The target, a DUF1491 family protein: MAALRSDLWCSAFVRRHNDLGNMCVVSRRGDPIAGQVFIEVDHLDGTVSLFTPAPMAGREGNEAALVFQRRFRRVEPAKVLERIQQEIKFDPDLWVLSLDLRGEDPGIELGAASKI

The starting minibinder, 75 residues long: MRELRTLSGRRVRYDPEARTLSFEKDGETVTVPVEVLDERSFPFPEPDVRIISLDIRLPDGMEFRYRLLEREAAQ

The site on the target has three parts. Loops present the acidic Asp31, Asp91 and Asp93 alongside Ile33, Ala34, Gln36 and Pro92. Pro55, Met56 and Ala57 form a nonpolar patch, and a helix carries Arg83, Gln86, Glu87 and Phe90. All structures and effects of edits are inferred by computation, not measured. Each trial edits the parent, the best binder so far, and is compared with it.

Trial 1 changes arginine 10 to leucine and proline 45 to leucine. The predicted effect is strongly negative. In the parent, Arg10 hydrogen-bonds to the backbone of target Phe90 and lies against target Pro92, while Pro45 touches target Ile33. The edited binder cannot be placed reliably, so neither edit can be singled out.

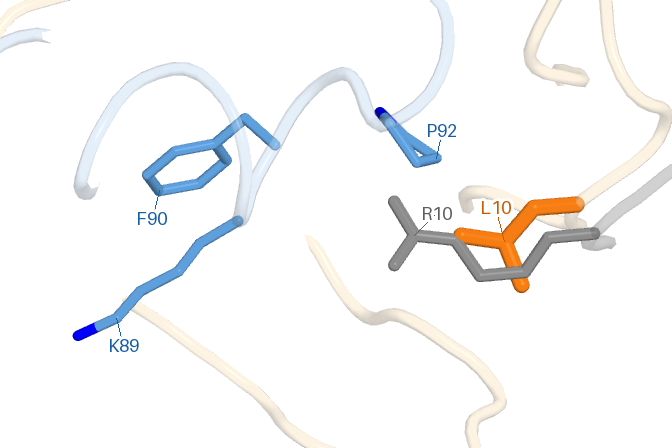
Arginine 10 to leucine near target Phe90 and Pro92, with the old side chain gray, the new one orange and target residues blue. Throughout, dashed lines are the polar contacts of just the one model drawn; the discussion ignores those that don't recur across predictions.

Trial 2, arginine 65 to glutamine with tyrosine 66 to proline, is computed to be favorable and becomes the parent. Gln65 keeps a backbone hydrogen bond to target Gln36 but gives up the arginine's other contacts with target Gln36, Pro53 and Met56. It also removes a positive charge near target Arg59, which may relieve repulsion. Pro66 still touches target Phe90, without the tyrosine's hydrogen bond. Either edit could account for the gain.

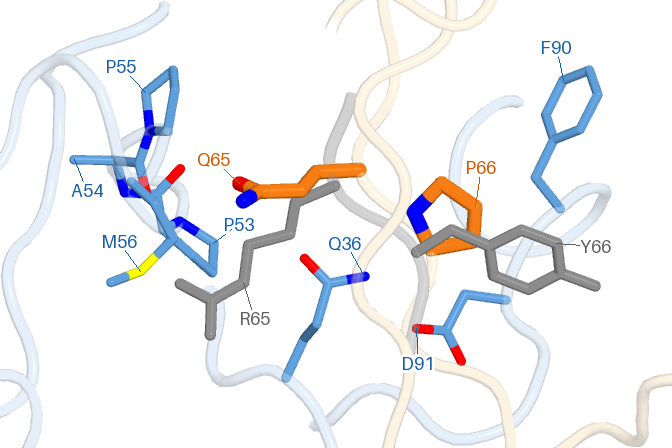
Arginine 65 to glutamine and tyrosine 66 to proline, with target Gln36, Met56 and Phe90.

Trial 3 takes methionine 62 to tyrosine and phenylalanine 64 to tryptophan. The modelled interaction gets much weaker. The original residues share a strand facing the target helix, Met62 at Arg83 and Gln86, and Phe64 also reaching Glu87 and Phe90. Larger rings may not fit here, though there is no dependable pose to confirm it.

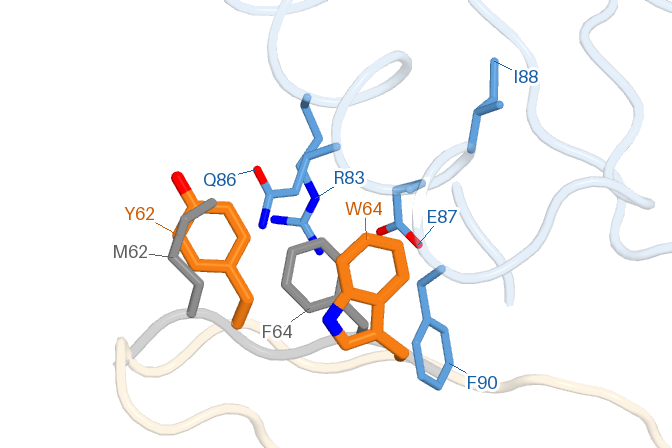
Methionine 62 to tyrosine and phenylalanine 64 to tryptophan, with target Arg83, Gln86, Glu87 and Phe90.

In trial 4, serine 8 to arginine and phenylalanine 64 to glutamine are together computed to be very unfavorable. The edits remove a hydroxyl that hydrogen-bonds to target Asp93 and a ring that covers the target helix. Either loss could matter, and the new binding geometry is uncertain.

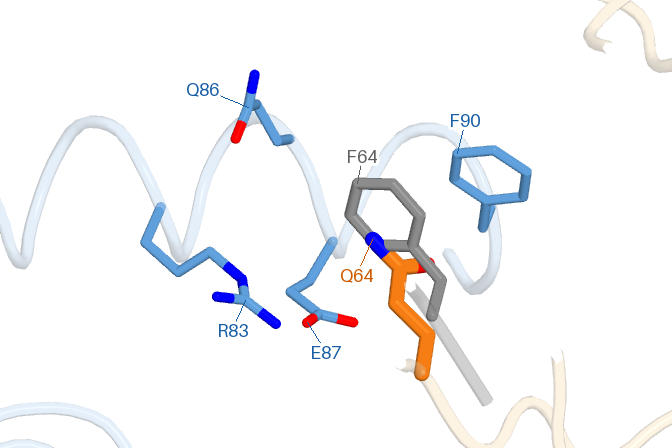
Phenylalanine 64 to glutamine, with target Arg83, Gln86, Glu87 and Phe90.

Trial 5 changes phenylalanine 64 to valine. The predicted effect is positive, and the edit is kept. Valine retains contact with target Glu87 and Phe90 but no longer reaches Arg83 or Gln86, while binder Met62 gains contact with target Glu87. A compact, beta-branched residue suits a strand and may let this one settle better against the helix.

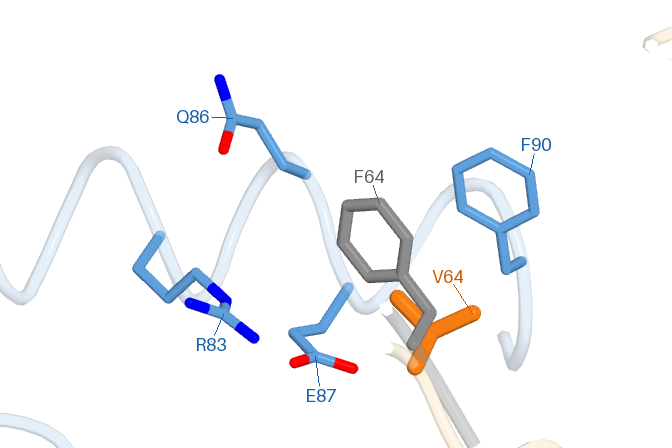
Phenylalanine 64 to valine, with target Arg83, Gln86, Glu87 and Phe90.

With trial 6, leucine 7 to aspartate, the modelled interaction gets far weaker. Leu7 nestles among target Asp31, Ala34 and Asp93, so the edit puts a negative charge in acidic surroundings. The binder loop shifts, and residues 7 and 8 trade their hydrogen bonds with target Asp93 for backbone bonds to target Asp31. Repulsion and disturbed packing are the likely causes.

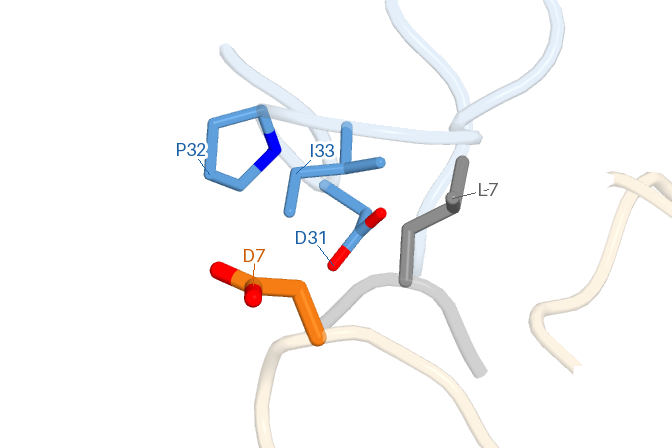
Leucine 7 to aspartate, with the old binder overlaid on the new pose, near target Asp31, Pro32 and Ile33.

Trial 7 combines aspartate 38 to phenylalanine with phenylalanine 44 to tyrosine. The modelled interaction gets stronger, and both edits carry forward. Asp38 touches target Ala57 and hydrogen-bonds to its backbone; Phe38 gives up that bond but covers target Met56 as well. Residue 44 meets target Ile33 either way. Burying more of the nonpolar patch is a plausible reason, but the edits are not tested separately.

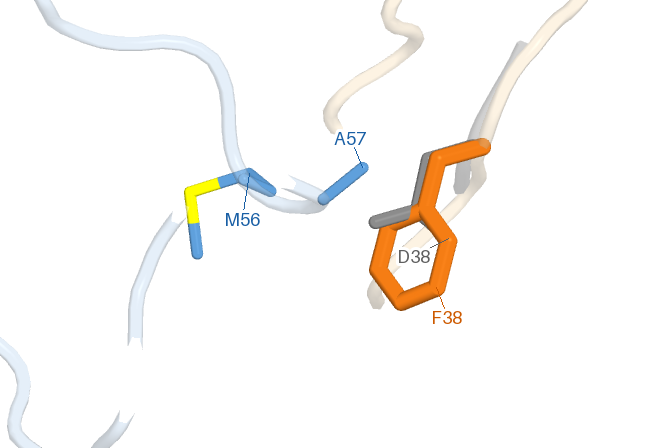
Aspartate 38 to phenylalanine, with target Met56 and Ala57.

Trial 8, leucine 7 to aspartate plus serine 8 to aspartate, is computed to be highly unfavorable. Asp7 keeps its backbone bond to target Asp93 but sits close to target Asp31. Asp8 loses the serine's hydrogen bonds to target Asp93 and faces it with a like charge. Repulsion again seems likely.

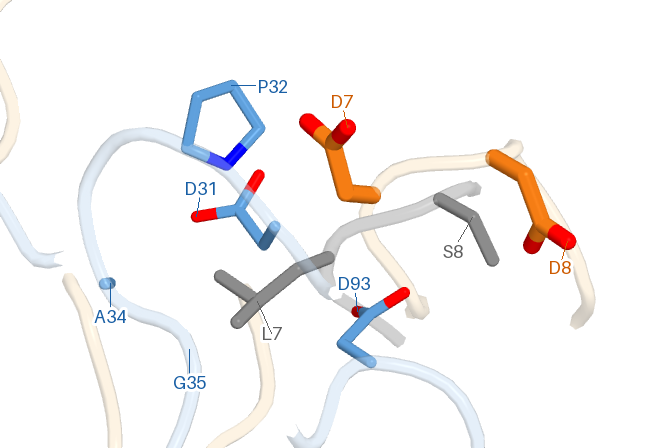
Leucine 7 and serine 8 to aspartate, with target Asp31, Ala34 and Asp93.

Trial 9 trims arginine 10 to alanine. The predicted effect is about neutral, and the parent stays. In this parent Arg10 only grazes target Pro92, and alanine makes no lasting contact, so there is apparently little to lose.

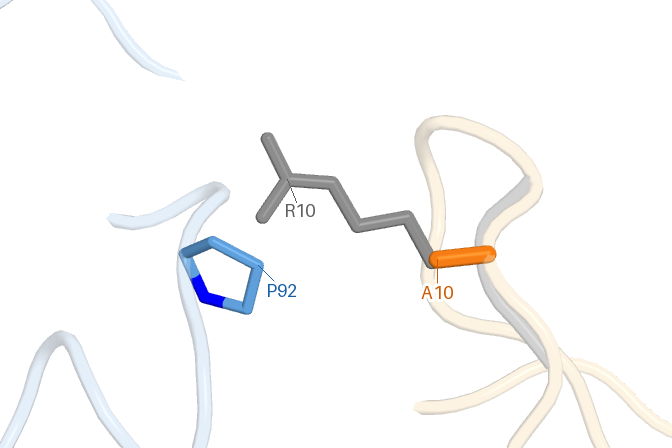
Arginine 10 to alanine, with target Pro92.

Trial 10 changes leucine 7 to glutamine and valine 64 to arginine, with a strongly negative predicted effect. Gln7 adds a hydrogen bond to the backbone of target Ala34, and Arg64 forms a salt bridge with target Glu87. However, binder Thr6, Leu58 and Met62 lose contact with target Pro92, Phe90 and Gln86, respectively. Polar groups must shed water to enter an interface, and the new bonds may not repay that cost and the lost packing.

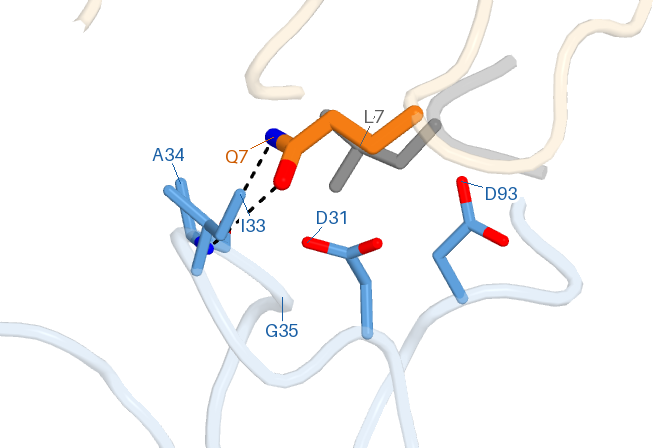
Leucine 7 to glutamine, with target Asp31, Ala34 and Asp93.

Trial 11 returns valine 64 to phenylalanine and is computed to be unfavorable. The ring regains target Arg83 and Gln86, while binder Met62 loses target Glu87. This mirrors trial 5 and suggests that fitting with a neighbor matters more here than reaching farther.

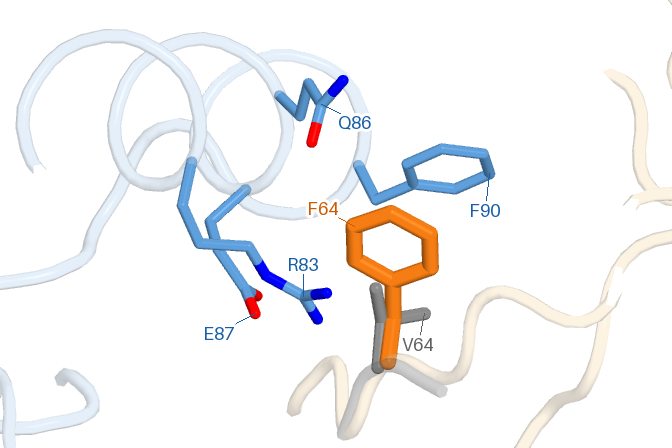
Valine 64 to phenylalanine, with target Arg83, Gln86, Glu87 and Phe90.

In trial 12, aspartate 55 to tryptophan, the modelled interaction gets weaker. Binder Asp55 rests against target Pro55 and Met56 and hydrogen-bonds to the backbone of target Met56 and Ala57. Tryptophan keeps only the Pro55 contact, and binder Phe38 moves off target Ala57. The lost bonds, the added bulk or both may be responsible.

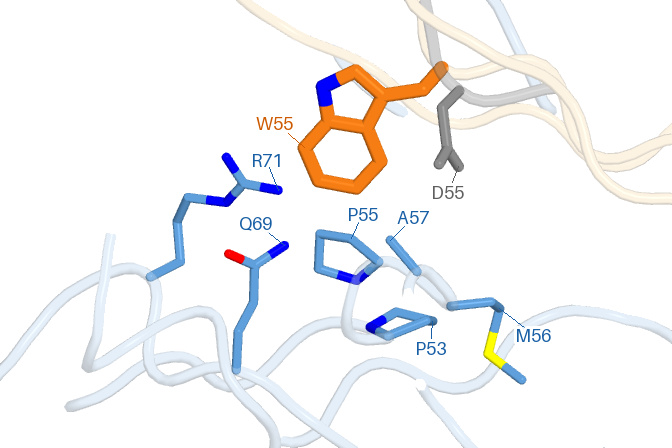
Aspartate 55 to tryptophan, with target Pro55, Met56 and Ala57.

Trial 13 takes arginine 67 to leucine. The predicted effect is large and negative. Arg67 hydrogen-bonds to the backbone of target Ala34 and, through its own backbone, to target Asp91. Leucine preserves only the packing against target Gln36. Binder Tyr44 and Pro45 also leave target Ile33, and binder Ile51 leaves target Ala34, suggesting that the arginine anchors this whole region.

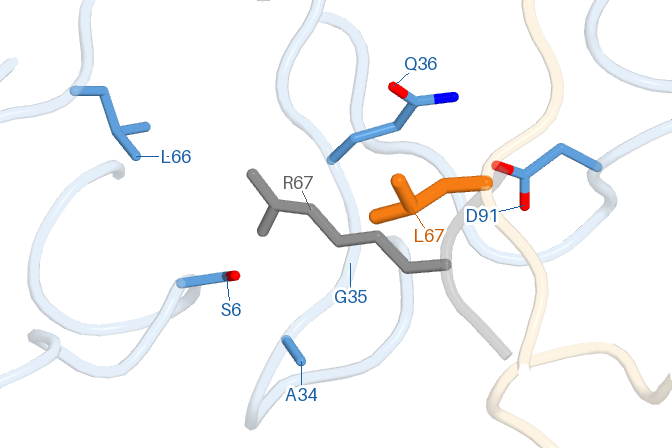
Arginine 67 to leucine, with target Ala34, Gln36 and Asp91.

Trial 14, leucine 7 to phenylalanine, leaves the modelled interaction about the same and is not kept. The ring makes leucine's contacts with target Asp31, Ala34 and Asp93. Binder Ser8 loses its hydrogen bonds to target Asp93, so these may be dispensable when nonpolar packing holds.

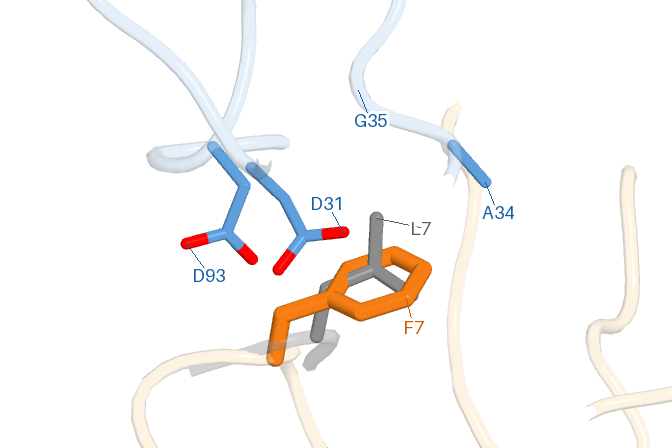
Leucine 7 to phenylalanine, with target Asp31, Ala34 and Asp93.

Trial 15 pairs leucine 7 to isoleucine with aspartate 55 to histidine. The pair is computed to be roughly neutral, and the parent stands. Ile7 preserves leucine's contacts. His55, like tryptophan, loses the bonds to the target backbone, but binder Phe38 stays on target Ala57, and binder Leu21 and Ile56 now reach target Phe90. Either those bonds are not essential or other changes compensate.

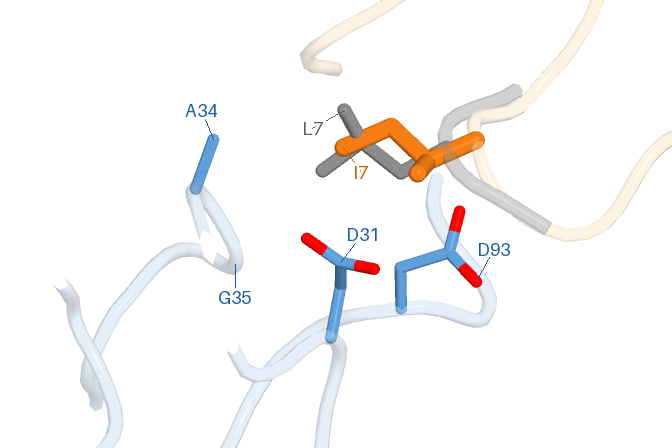
Leucine 7 to isoleucine, with target Asp31, Ala34 and Asp93.

Trial 16 changes valine 32 to methionine and phenylalanine 38 to arginine. The modelled interaction gets much weaker. Met32 meets target Phe90 more fully than valine does, but Arg38 abandons target Met56 and Ala57 and merely brushes target Pro55. Binder Asp55 also loses its bond to target Ala57. Uncovering the nonpolar patch is a plausible cause, though methionine may contribute.

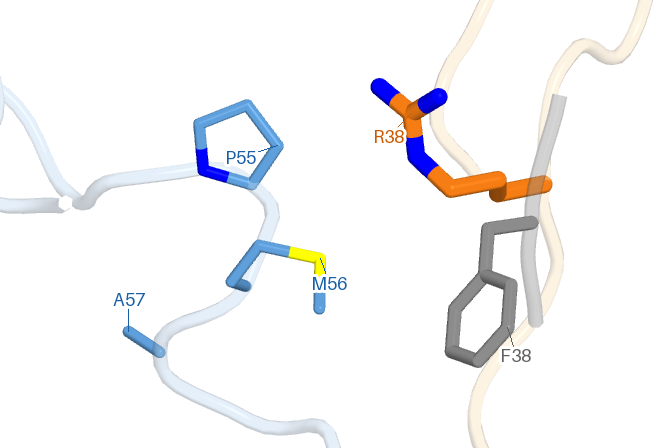
Phenylalanine 38 to arginine, with target Pro55, Met56 and Ala57.

The best design comes from trial 7, carries Phe38, Tyr44, Val64, Gln65 and Pro66, and is predicted to be far better than the start, with a confidently modelled interface: MRELRTLSGRRVRYDPEARTLSFEKDGETVTVPVEVLFERSFPYPEPDVRIISLDIRLPDGMEVQPRLLEREAAQ

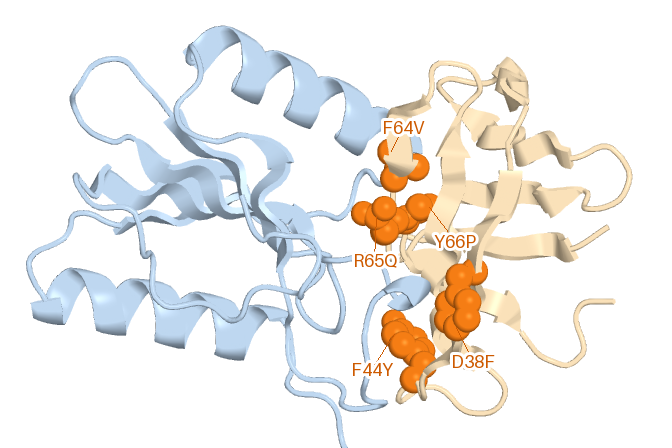
The final complex, with the target pale blue, the binder pale orange and side chains that differ from the start as orange spheres.

At the target's acidic loops, the predictions favor a nonpolar binder residue 7, whether leucine, isoleucine or phenylalanine, and Arg67 to reach the backbone of target Ala34. Binder Arg10 appears dispensable. Against the target helix, they favor a compact Val64 beside Met62. Over target Met56 and Ala57, they favor an aromatic Phe38 and a modestly sized polar residue 55, aspartate or possibly histidine. The support for Phe38 is shared with Tyr44, just as that for an uncharged Gln65 is shared with Pro66.

The predictions argue against aspartate at binder position 7, tryptophan at 55, phenylalanine at 64 and leucine at 67. Less certainly, since they appear only in paired edits, glutamine at 7, charges at 8, arginine at 38 and long polar side chains at 64 are also best avoided.